Mutating a nanobody against a NifU domain protein

The target was a gammaproteobacterial NIF system FeS cluster assembly NifU N-terminal domain-containing protein, possibly one domain of it: MEYWEQKPRFEIKEDGTIVSRMGTQTNCGGIASIRVRLARTTGTGITFCATQKPDWEGGKFGALVPGSAMPSSMREAVFEGAQAAYQRLGLNEGFLFELIEALVHPSDARDSKFRLAGEQAFTRWIEQQA

The starting binder was this nanobody: DVQLVESGGGLVQAGGSLRVSCAASGRTDSLIIMGWFRQAPGKEREFVAAITWSGKNTYYADSVKGRFTISRDSAKNTVYLQMNSLKPEDTAVYYCAATNIFNNPGVVEESLYNYWGQGTQVTVSS

Predicted complex (target, then binder):
């Protein structure tokens, strides 16, 4: 879909939440879109959680779901991506990663794209903090 | 909310095997990690094993690695702990635990877990 492909891969919203998009809507590529909230916390590691009732109006393409309603393998893929970025960046600080919502397209959703979306969200957000 | 019920505890001879089960009910779709802790008399409760809700990743305490296997039956919302080569030191009350948050270094910490079962006694005779 042409409109989907023109949306930015990474976007910080006015409410401070982050949108991270991966892939294009093709027969082979798969797509993922997540909206997350990131924050610095005490301790070490990333604390991951998923929102059960996000404050949103919903979309028209695919199925927008709260983070807690994603298929568990896809939700875990998002977290794995962010965790991999944390480790690659050599961080030893504490962070919160809240998965607010995701677009889980009925035929085009892929664990691998959600993993990349999580990695991008954390990596790009960290770069903005420097 | 979320309820956890353990079963399968009992008495077993050293060197034997036992499988304990934990059935989750209620709002289980938000769970991220389920696991097992155990508490021997006079000791603090300690981490044993954990598994991600999808079943893809497992975590074990060093003291049980190679002897215990955690697994999940996604159709039944049930987590199993298969305990082989049991030793008297494994005697404890085994608690099922679950959480809707995840932190990789924190997976071994009691404080990560919001939901707890009543416990099931495992006794290993010498």
């Amino acid at each position: 879909m042409e409109y989907w492909e023109q949306k930015p891969r990474f976007e910080i919203k006015e409410d401070g939440t982050i949108v991270s998009r991966m892939g294009t809507q093709t027969n082979c590529g798969g797509i993922a879109s997540i909206r997350v909230r990131l924050a610095r916390t005490t301790g070490t590691g990333i604390t991951f959680c998923a929102t059960q009732k996000p404050d949103w109006e919903g979309g028209k393409f695919g199925a927008l779901v709260p983070g807690s309603a994603m298929p568990s393998s896809m939700r875990e893929a998002v977290f794995e991506g962010a965790q991999a970025a944390y480790q690659r960046l050599g961080l030893n600080e504490g962070f919160l990663f809240e998965l607010i919502e995701a677009l889980v397209h009925p035929s085009d959703a892929r664990d691998s794209k959600f993993r990349l979306a999580g990695e991008q969200a954390f990596t790009r957000w960290i770069e903005q903090q420097a | 909310d979320v309820q956890l019920v353990e079963s399968g505890g009992g008495l077993v001879q050293a060197g034997g095997s036992l499988r304990v089960s934990c059935a989750a009910s209620g709002r289980t779709d938000s769970l991220i990690i389920m696991g097992w802790f155990r508490q021997a008399p006079g000791k603090e409760r300690e981490f044993v094993a954990a598994i991600t809700w999808s079943g893809k990743n497992t975590y074990y305490a060093d003291s049980v690695k190679g002897r215990f296997t955690i697994s999940r039956d996604s159709a039944k919302n049930t987590v199993y702990l298969q305990m082989n080569s049991l030793k008297p030191e494994d005697t404890a009350v085994y608690y099922c635990a679950a959480t809707n948050i995840f932190n990789n270094p924190g997976v071994v910490e009691e404080s990560l877990y919001n939901y707890w079962g009543q416990g099931t006694q495992v006794t290993v005779s010498s």

The site combined a helical face of the target, including S72, S73, R75, E76, F79, E80 and Q83, with a strand running from I46 to C49 and nearby loop residues such as T44 and Q52. The nanobody's CDR1 lay against target Q52, R75 and F79, its CDR2 around E76, and its CDR3 along the strand. Residues are numbered sequentially along each chain, not by an antibody scheme.

Every structure and outcome here was computed, and none was measured. Each round mutated the parent, meaning the best nanobody so far, and compared the variant with it.

Round 1 made D29N in CDR1, where the aspartate's backbone hydrogen-bonded to target R75. Predicted affinity stayed about level, and the parent was kept. The asparagine retained that bond and added one to the backbone of target S68. The negative charge therefore seemed dispensable, and the extra hydrogen bond brought no evident gain.

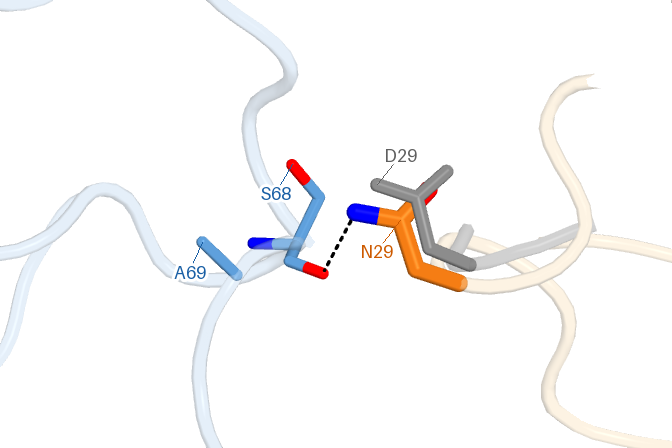
D29N near target S68 and A69, with the old side chain gray, the new one orange and target residues blue. Each close-up shows one of several predicted models, with close polar atoms joined by dashes; a bond that most other predictions lack is treated as absent in the text.

Round 2 combined S54R+I101L. In CDR2, S54 sat against target S72 and S73 and hydrogen-bonded to E76 through both backbone and side chain. In CDR3, I101 only grazed the target strand. Predicted affinity fell sharply, and the variant could not be placed reliably on the target. Arginine might seem a natural partner for a glutamate, but it may have been too large for the serine's space. The leucine's share of the loss was unknown.

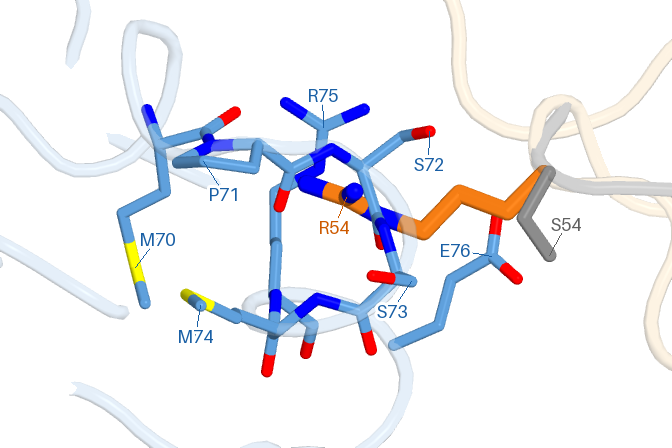
S54R, superimposed on the parent's pose, beside target S72, S73, R75 and E76.

Round 3 tried F102D+P105Q in CDR3. F102 paired its backbone with that of target F48 and also packed against that residue, while P105 brushed target T44. The modelled interaction became much weaker, with no dependable binding pose. Aspartate would put a charge where a nonpolar ring had been, and losing proline could loosen the loop. Either might have been responsible.

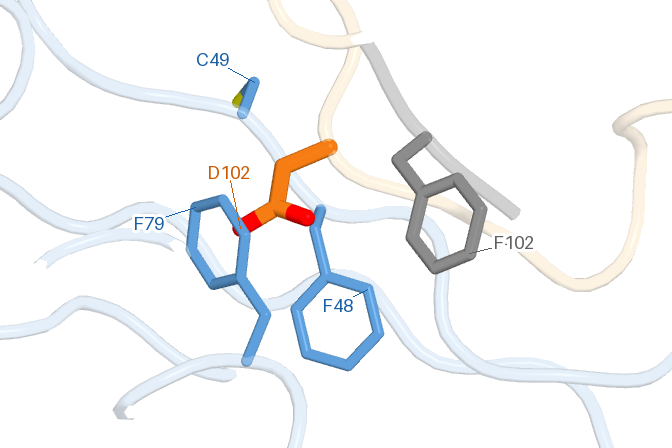
F102D, overlaid on the parent's pose, near target F48, C49 and F79.

Round 4 introduced K56N+F102I+N103T+N104G. K56 in CDR2 formed a salt bridge with target D111, though it also lay near the positive R115. F102 held target F48, and N103 hydrogen-bonded to target T47 and the backbones of T44 and I46. N104 lightly touched target I46 and Q83. A large fall in predicted affinity followed, and no convincing complex emerged. The set removed a charge pair and altered three consecutive CDR3 residues, so the damage could not be traced to one mutation.

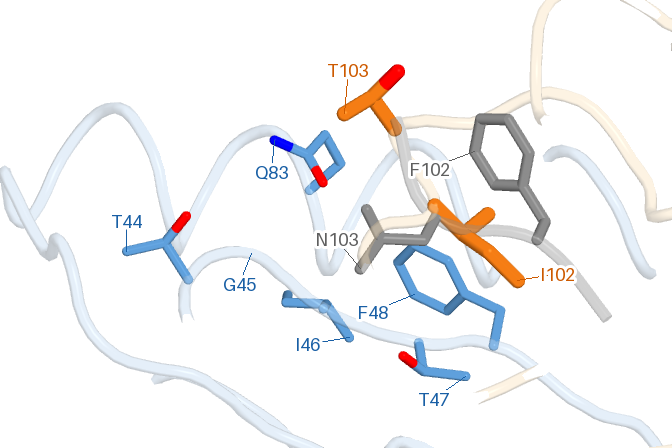
F102I+N103T beside target T44 to F48 and Q83.

Round 5 tested N104L alone, replacing the asparagine that skimmed target I46 and Q83. Predicted affinity rose, and the variant became the parent. The leucine packed against target Q83. Although glutamine has a polar tip, its methylene groups offer a surface for a nonpolar neighbor, which probably let leucine turn a marginal contact into a useful one.

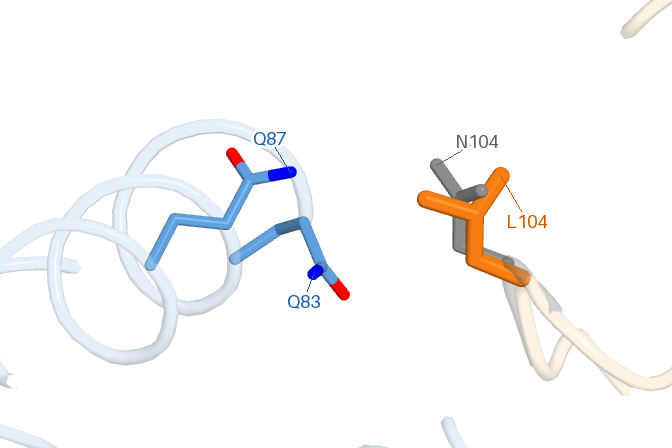
N104L near target Q83 and Q87.

Round 6 made W53E+K56D+N100I+N103S. The backbone of W53 hydrogen-bonded to target E76, and K56, still near target R115, now paired with E80. N100 had only slight contact with target F48 and C49, while N103 made its hydrogen bonds around target T47. The modelled interaction weakened greatly, leaving no trustworthy pose. Two new acids in CDR2 may have been repelled by target E76 and E80, and serine may have been too short to replace N103.

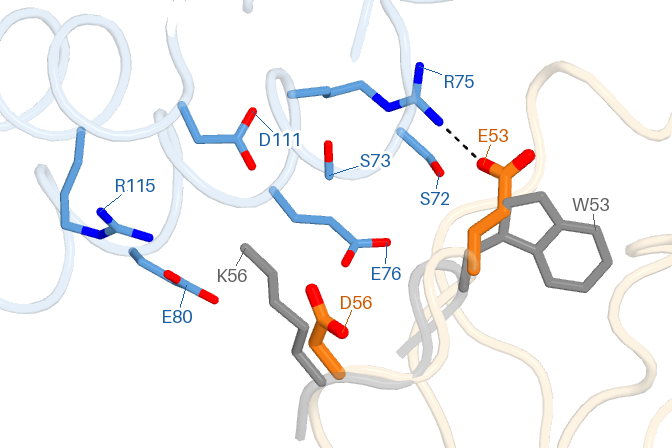
W53E+K56D among target residues including E76, E80, D111 and R115.

Round 7 paired I32L+N100S. I32 in CDR1 rested on target F79, and N100 sat at the fringe of target F48 and C49. The modelled interaction got stronger, and both mutations were carried forward. L32 packed against target R75 as well as F79, whereas S100 remained as peripheral as the asparagine. Leucine branches farther from the backbone than isoleucine and may have fitted this surface better, but neither mutation was tested alone.

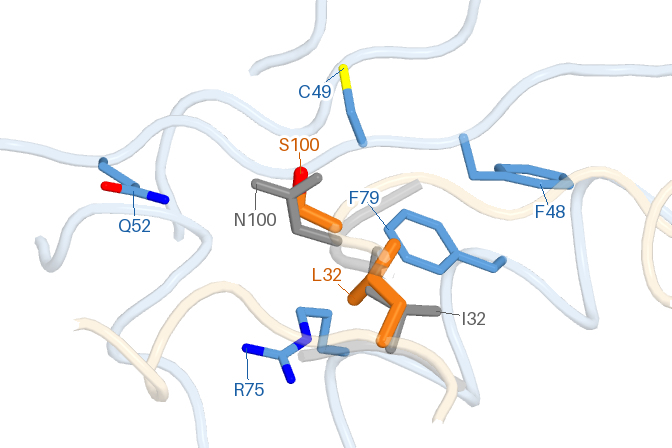
I32L+N100S with target F48, C49, Q52, R75 and F79.

Round 8 returned to CDR2 with S54L, replacing the serine that touched target S72 and S73 and hydrogen-bonded to E76. Predicted affinity dropped steeply. Leucine packed against all three and kept the backbone bond, but could not make the side-chain bond. Binder L31 and W53 also lost their backbone bonds to target R75 and E76, respectively, although P105 gained contact with target G45. The added bulk probably nudged the neighboring loops out of place, at a cost that extra packing did not repay.

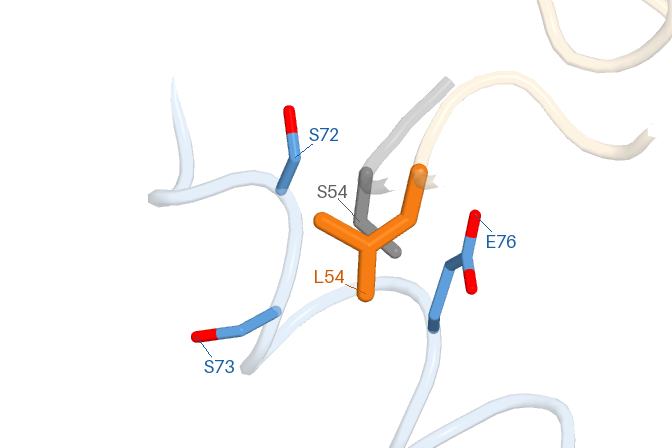
S54L against target S72, S73 and E76.

Round 9 applied D29P+L31R to CDR1, where both original residues hydrogen-bonded to target R75 through their backbones. The variant had far lower predicted affinity and no reliable placement. Backbone contacts still depend on loop shape, which proline could have distorted. The new arginine may also have been unwelcome near the positive charge of target R75.

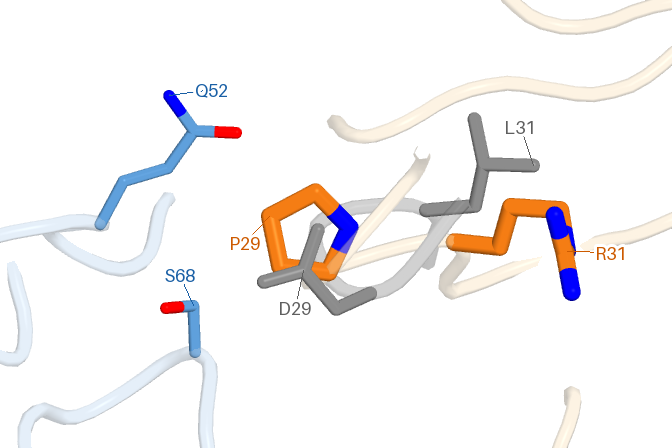
D29P+L31R near target Q52 and S68.

Round 10 combined D29S+F102Y, changing one residue whose backbone bonded to target R75 and another that paired with and packed against target F48. Predicted affinity fell. Tyrosine preserved both contacts with F48, but S29 lost the hydrogen bond and only skimmed target S68 and R75. That loss was a plausible cause, although a penalty from the tyrosine's hydroxyl could not be excluded.

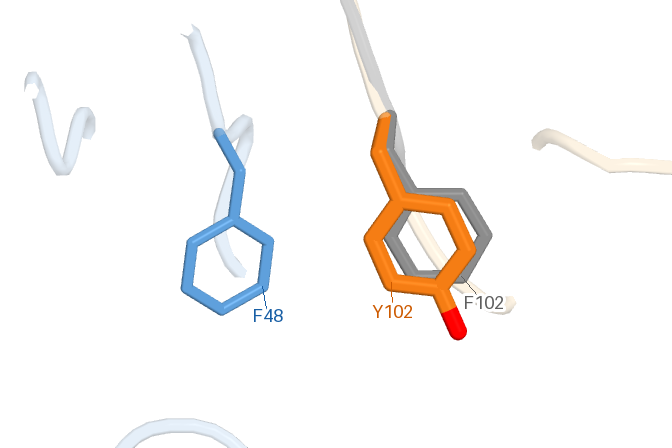
F102Y beside target F48.

Round 11 made G106R at a CDR3 position with no consistent target contact. The modelled interaction got much weaker. Arginine made no consistent contact either, so the contacts did not explain the result. Glycine can adopt backbone angles that other residues resist, and the loop may have needed that freedom.

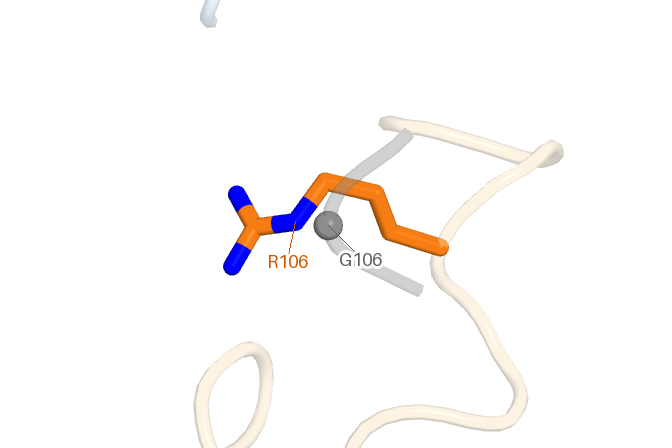
G106R, with no target residue close enough to be drawn.

Round 12 tried L31P+T52N. The backbone of L31 bonded to target R75, and T52 in CDR2 both hydrogen-bonded to and packed against target E76. There was a large drop in predicted affinity, and the complex could not be modelled with confidence. Proline may have reshaped CDR1, or asparagine may have failed to reproduce the threonine's fit against E76.

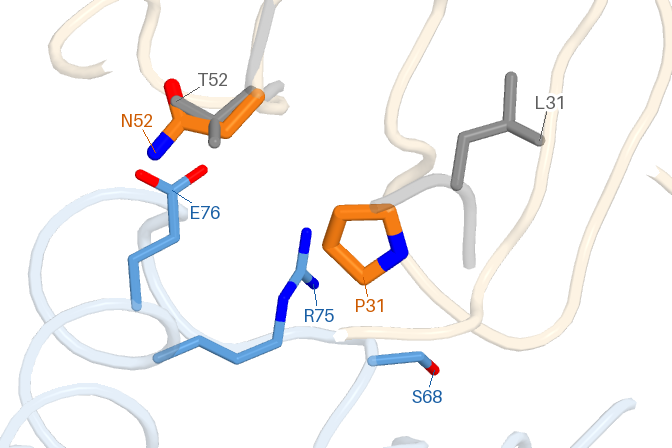
L31P+T52N, superimposed on the parent's pose, near target S68, R75 and E76.

Round 13 introduced S30N+S100I+F102L+L104N. S30 hydrogen-bonded to and packed against target Q52, S100 grazed target F48 and C49, F102 held target F48, and L104 lay on target Q83. Predicted affinity fell a long way. N30 kept the bond to Q52 but packed against target S68 instead, I100 stayed peripheral, and L102 retained both kinds of contact with F48. N104 hardly reached Q83, and binder N103 lost its bond to the target T44 backbone. Undoing the leucine from round 5 probably contributed, though the other mutations may have added to the loss.

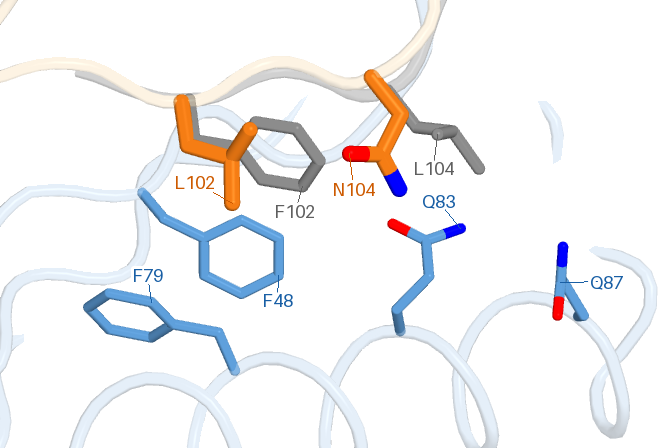
F102L+L104N near target F48, F79, Q83 and Q87.

Round 14 made I33A+K56R+V108T+N114K. Only K56 had steady target contacts, forming a salt bridge with E80 while lying close to R115. Predicted affinity rose, and all four mutations passed into the new parent. R56 bridged to both target E80 and D111, packed against S73 and hydrogen-bonded to its backbone. Binder S54 gained packing against target E76, and P105 against target T44 and G45. Arginine's broad guanidinium group can engage several partners at once, making it the likeliest contributor. The other three positions still made no steady contact, but could have acted through loop shape.

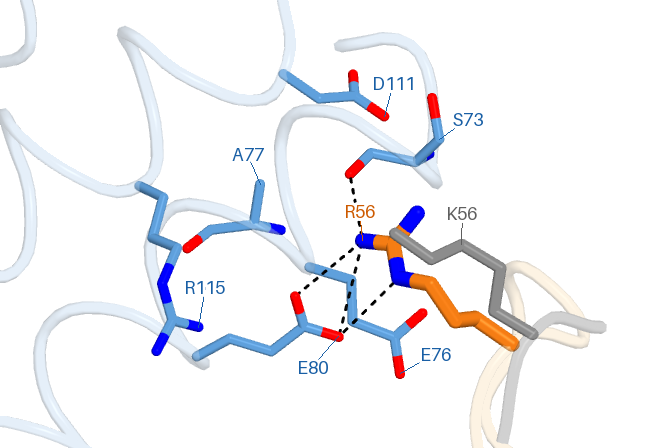
K56R among target S73, E76, A77, E80, D111 and R115.

Round 15 tested T52R+F102W, enlarging the threonine that bonded to and packed against target E76 and the phenylalanine on target F48. The modelled interaction got weaker. R52 formed a salt bridge with E76, W102 kept both contacts with F48, and binder R27 gained packing against target P54. However, binder N57 lost a hydrogen bond to target E80. The larger side chains may have shifted the fit enough to outweigh the new charge pair.

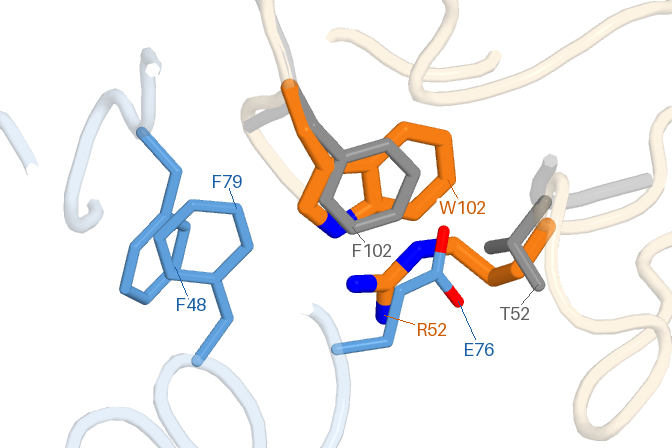
T52R+F102W with target F48, E76 and F79.

Round 16 combined T52S+S54G+F102Y+L104W. T52 and S54 both packed against and hydrogen-bonded to target E76, with S54 also touching target S72. F102 lay on target F48 and L104 on target Q83. Predicted affinity declined. S52 and the G54 backbone bonded to E76, but neither residue packed against it. Y102 preserved the F48 contacts, while W104 only brushed target I46 and Q83. Binder R56 gained contacts with E76, including a salt bridge, and S30 lost its packing against target Q52. Looser packing at several positions may explain the decline.

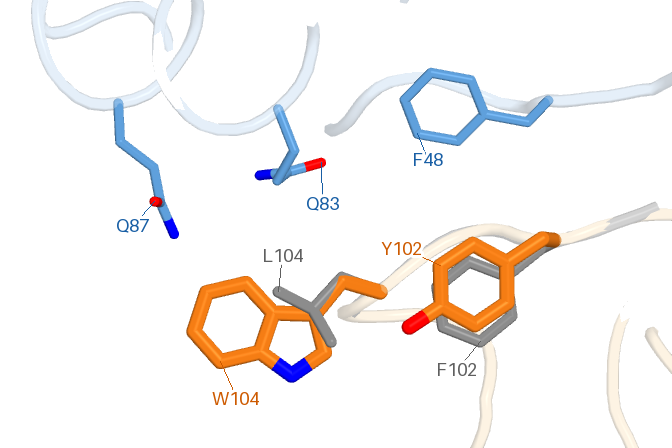
F102Y+L104W near target F48, Q83 and Q87.

Round 17 made N103L, replacing the asparagine that hydrogen-bonded to target T47 and the backbones of T44 and I46. The modelled interaction was far weaker. Leucine packed against target G45, I46 and T47 but made none of those bonds. Binder P105 lost its packing against target T44 and G45, and D29 its bond to target R75. The asparagine's amide probably satisfied polar groups that leucine could only cover. The same substitution that helped at position 104 thus had the opposite effect one residue away.

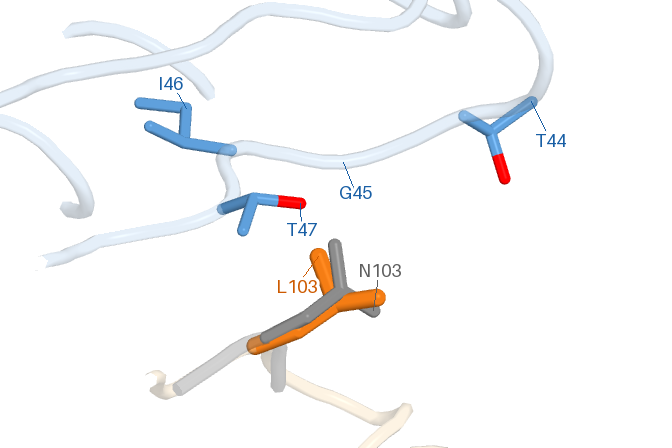
N103L against target T44, G45, I46 and T47.

The best design overall came from round 14 and carried I32L+I33A+K56R+N100S+N104L+V108T+N114K. Its interface was modelled with confidence, and its predicted affinity was far above that of the starting nanobody.

Its sequence was: DVQLVESGGGLVQAGGSLRVSCAASGRTDSLLAMGWFRQAPGKEREFVAAITWSGRNTYYADSVKGRFTISRDSAKNTVYLQMNSLKPEDTAVYYCAATSIFNLPGVTEESLYKYWGQGTQVTVSS

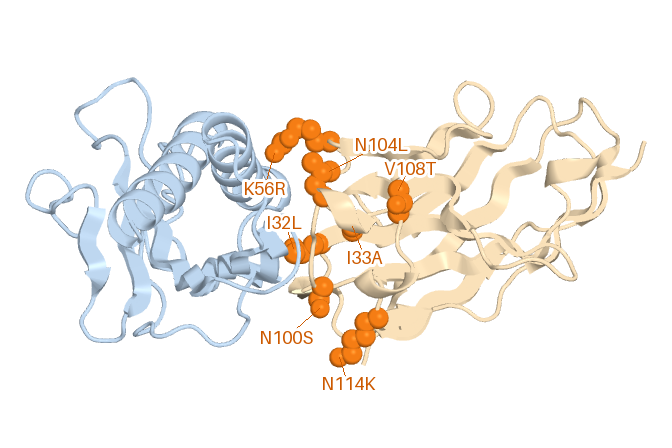
The final complex, with the target pale blue, the binder pale orange and side chains that differ from the start shown as orange spheres.

Against this target, the predictions favored a CDR3 that followed the strand, with F102 paired to target F48, the amide of N103 bonding to target T44, I46 and T47, and leucine at 104 resting on target Q83. In CDR2, they favored small hydroxyl-bearing residues, T52 and S54, at target E76, with arginine at 56 reaching target E80 and D111. In CDR1, they favored leucine at 32 against target R75 and F79, and a loop that presented the backbones of 29 and 31 to R75.

The clearest changes to avoid, each tested alone, were leucine at 54 or 103 and arginine in place of G106. Prolines in CDR1, acids in CDR2 and replacements for T52 or F102 were also disfavored, but only in combinations, so those warnings were less certain. Overall, the predictions favored adding packing and charge pairing where there was room, while preserving the hydrogen bonds to target E76 and the strand.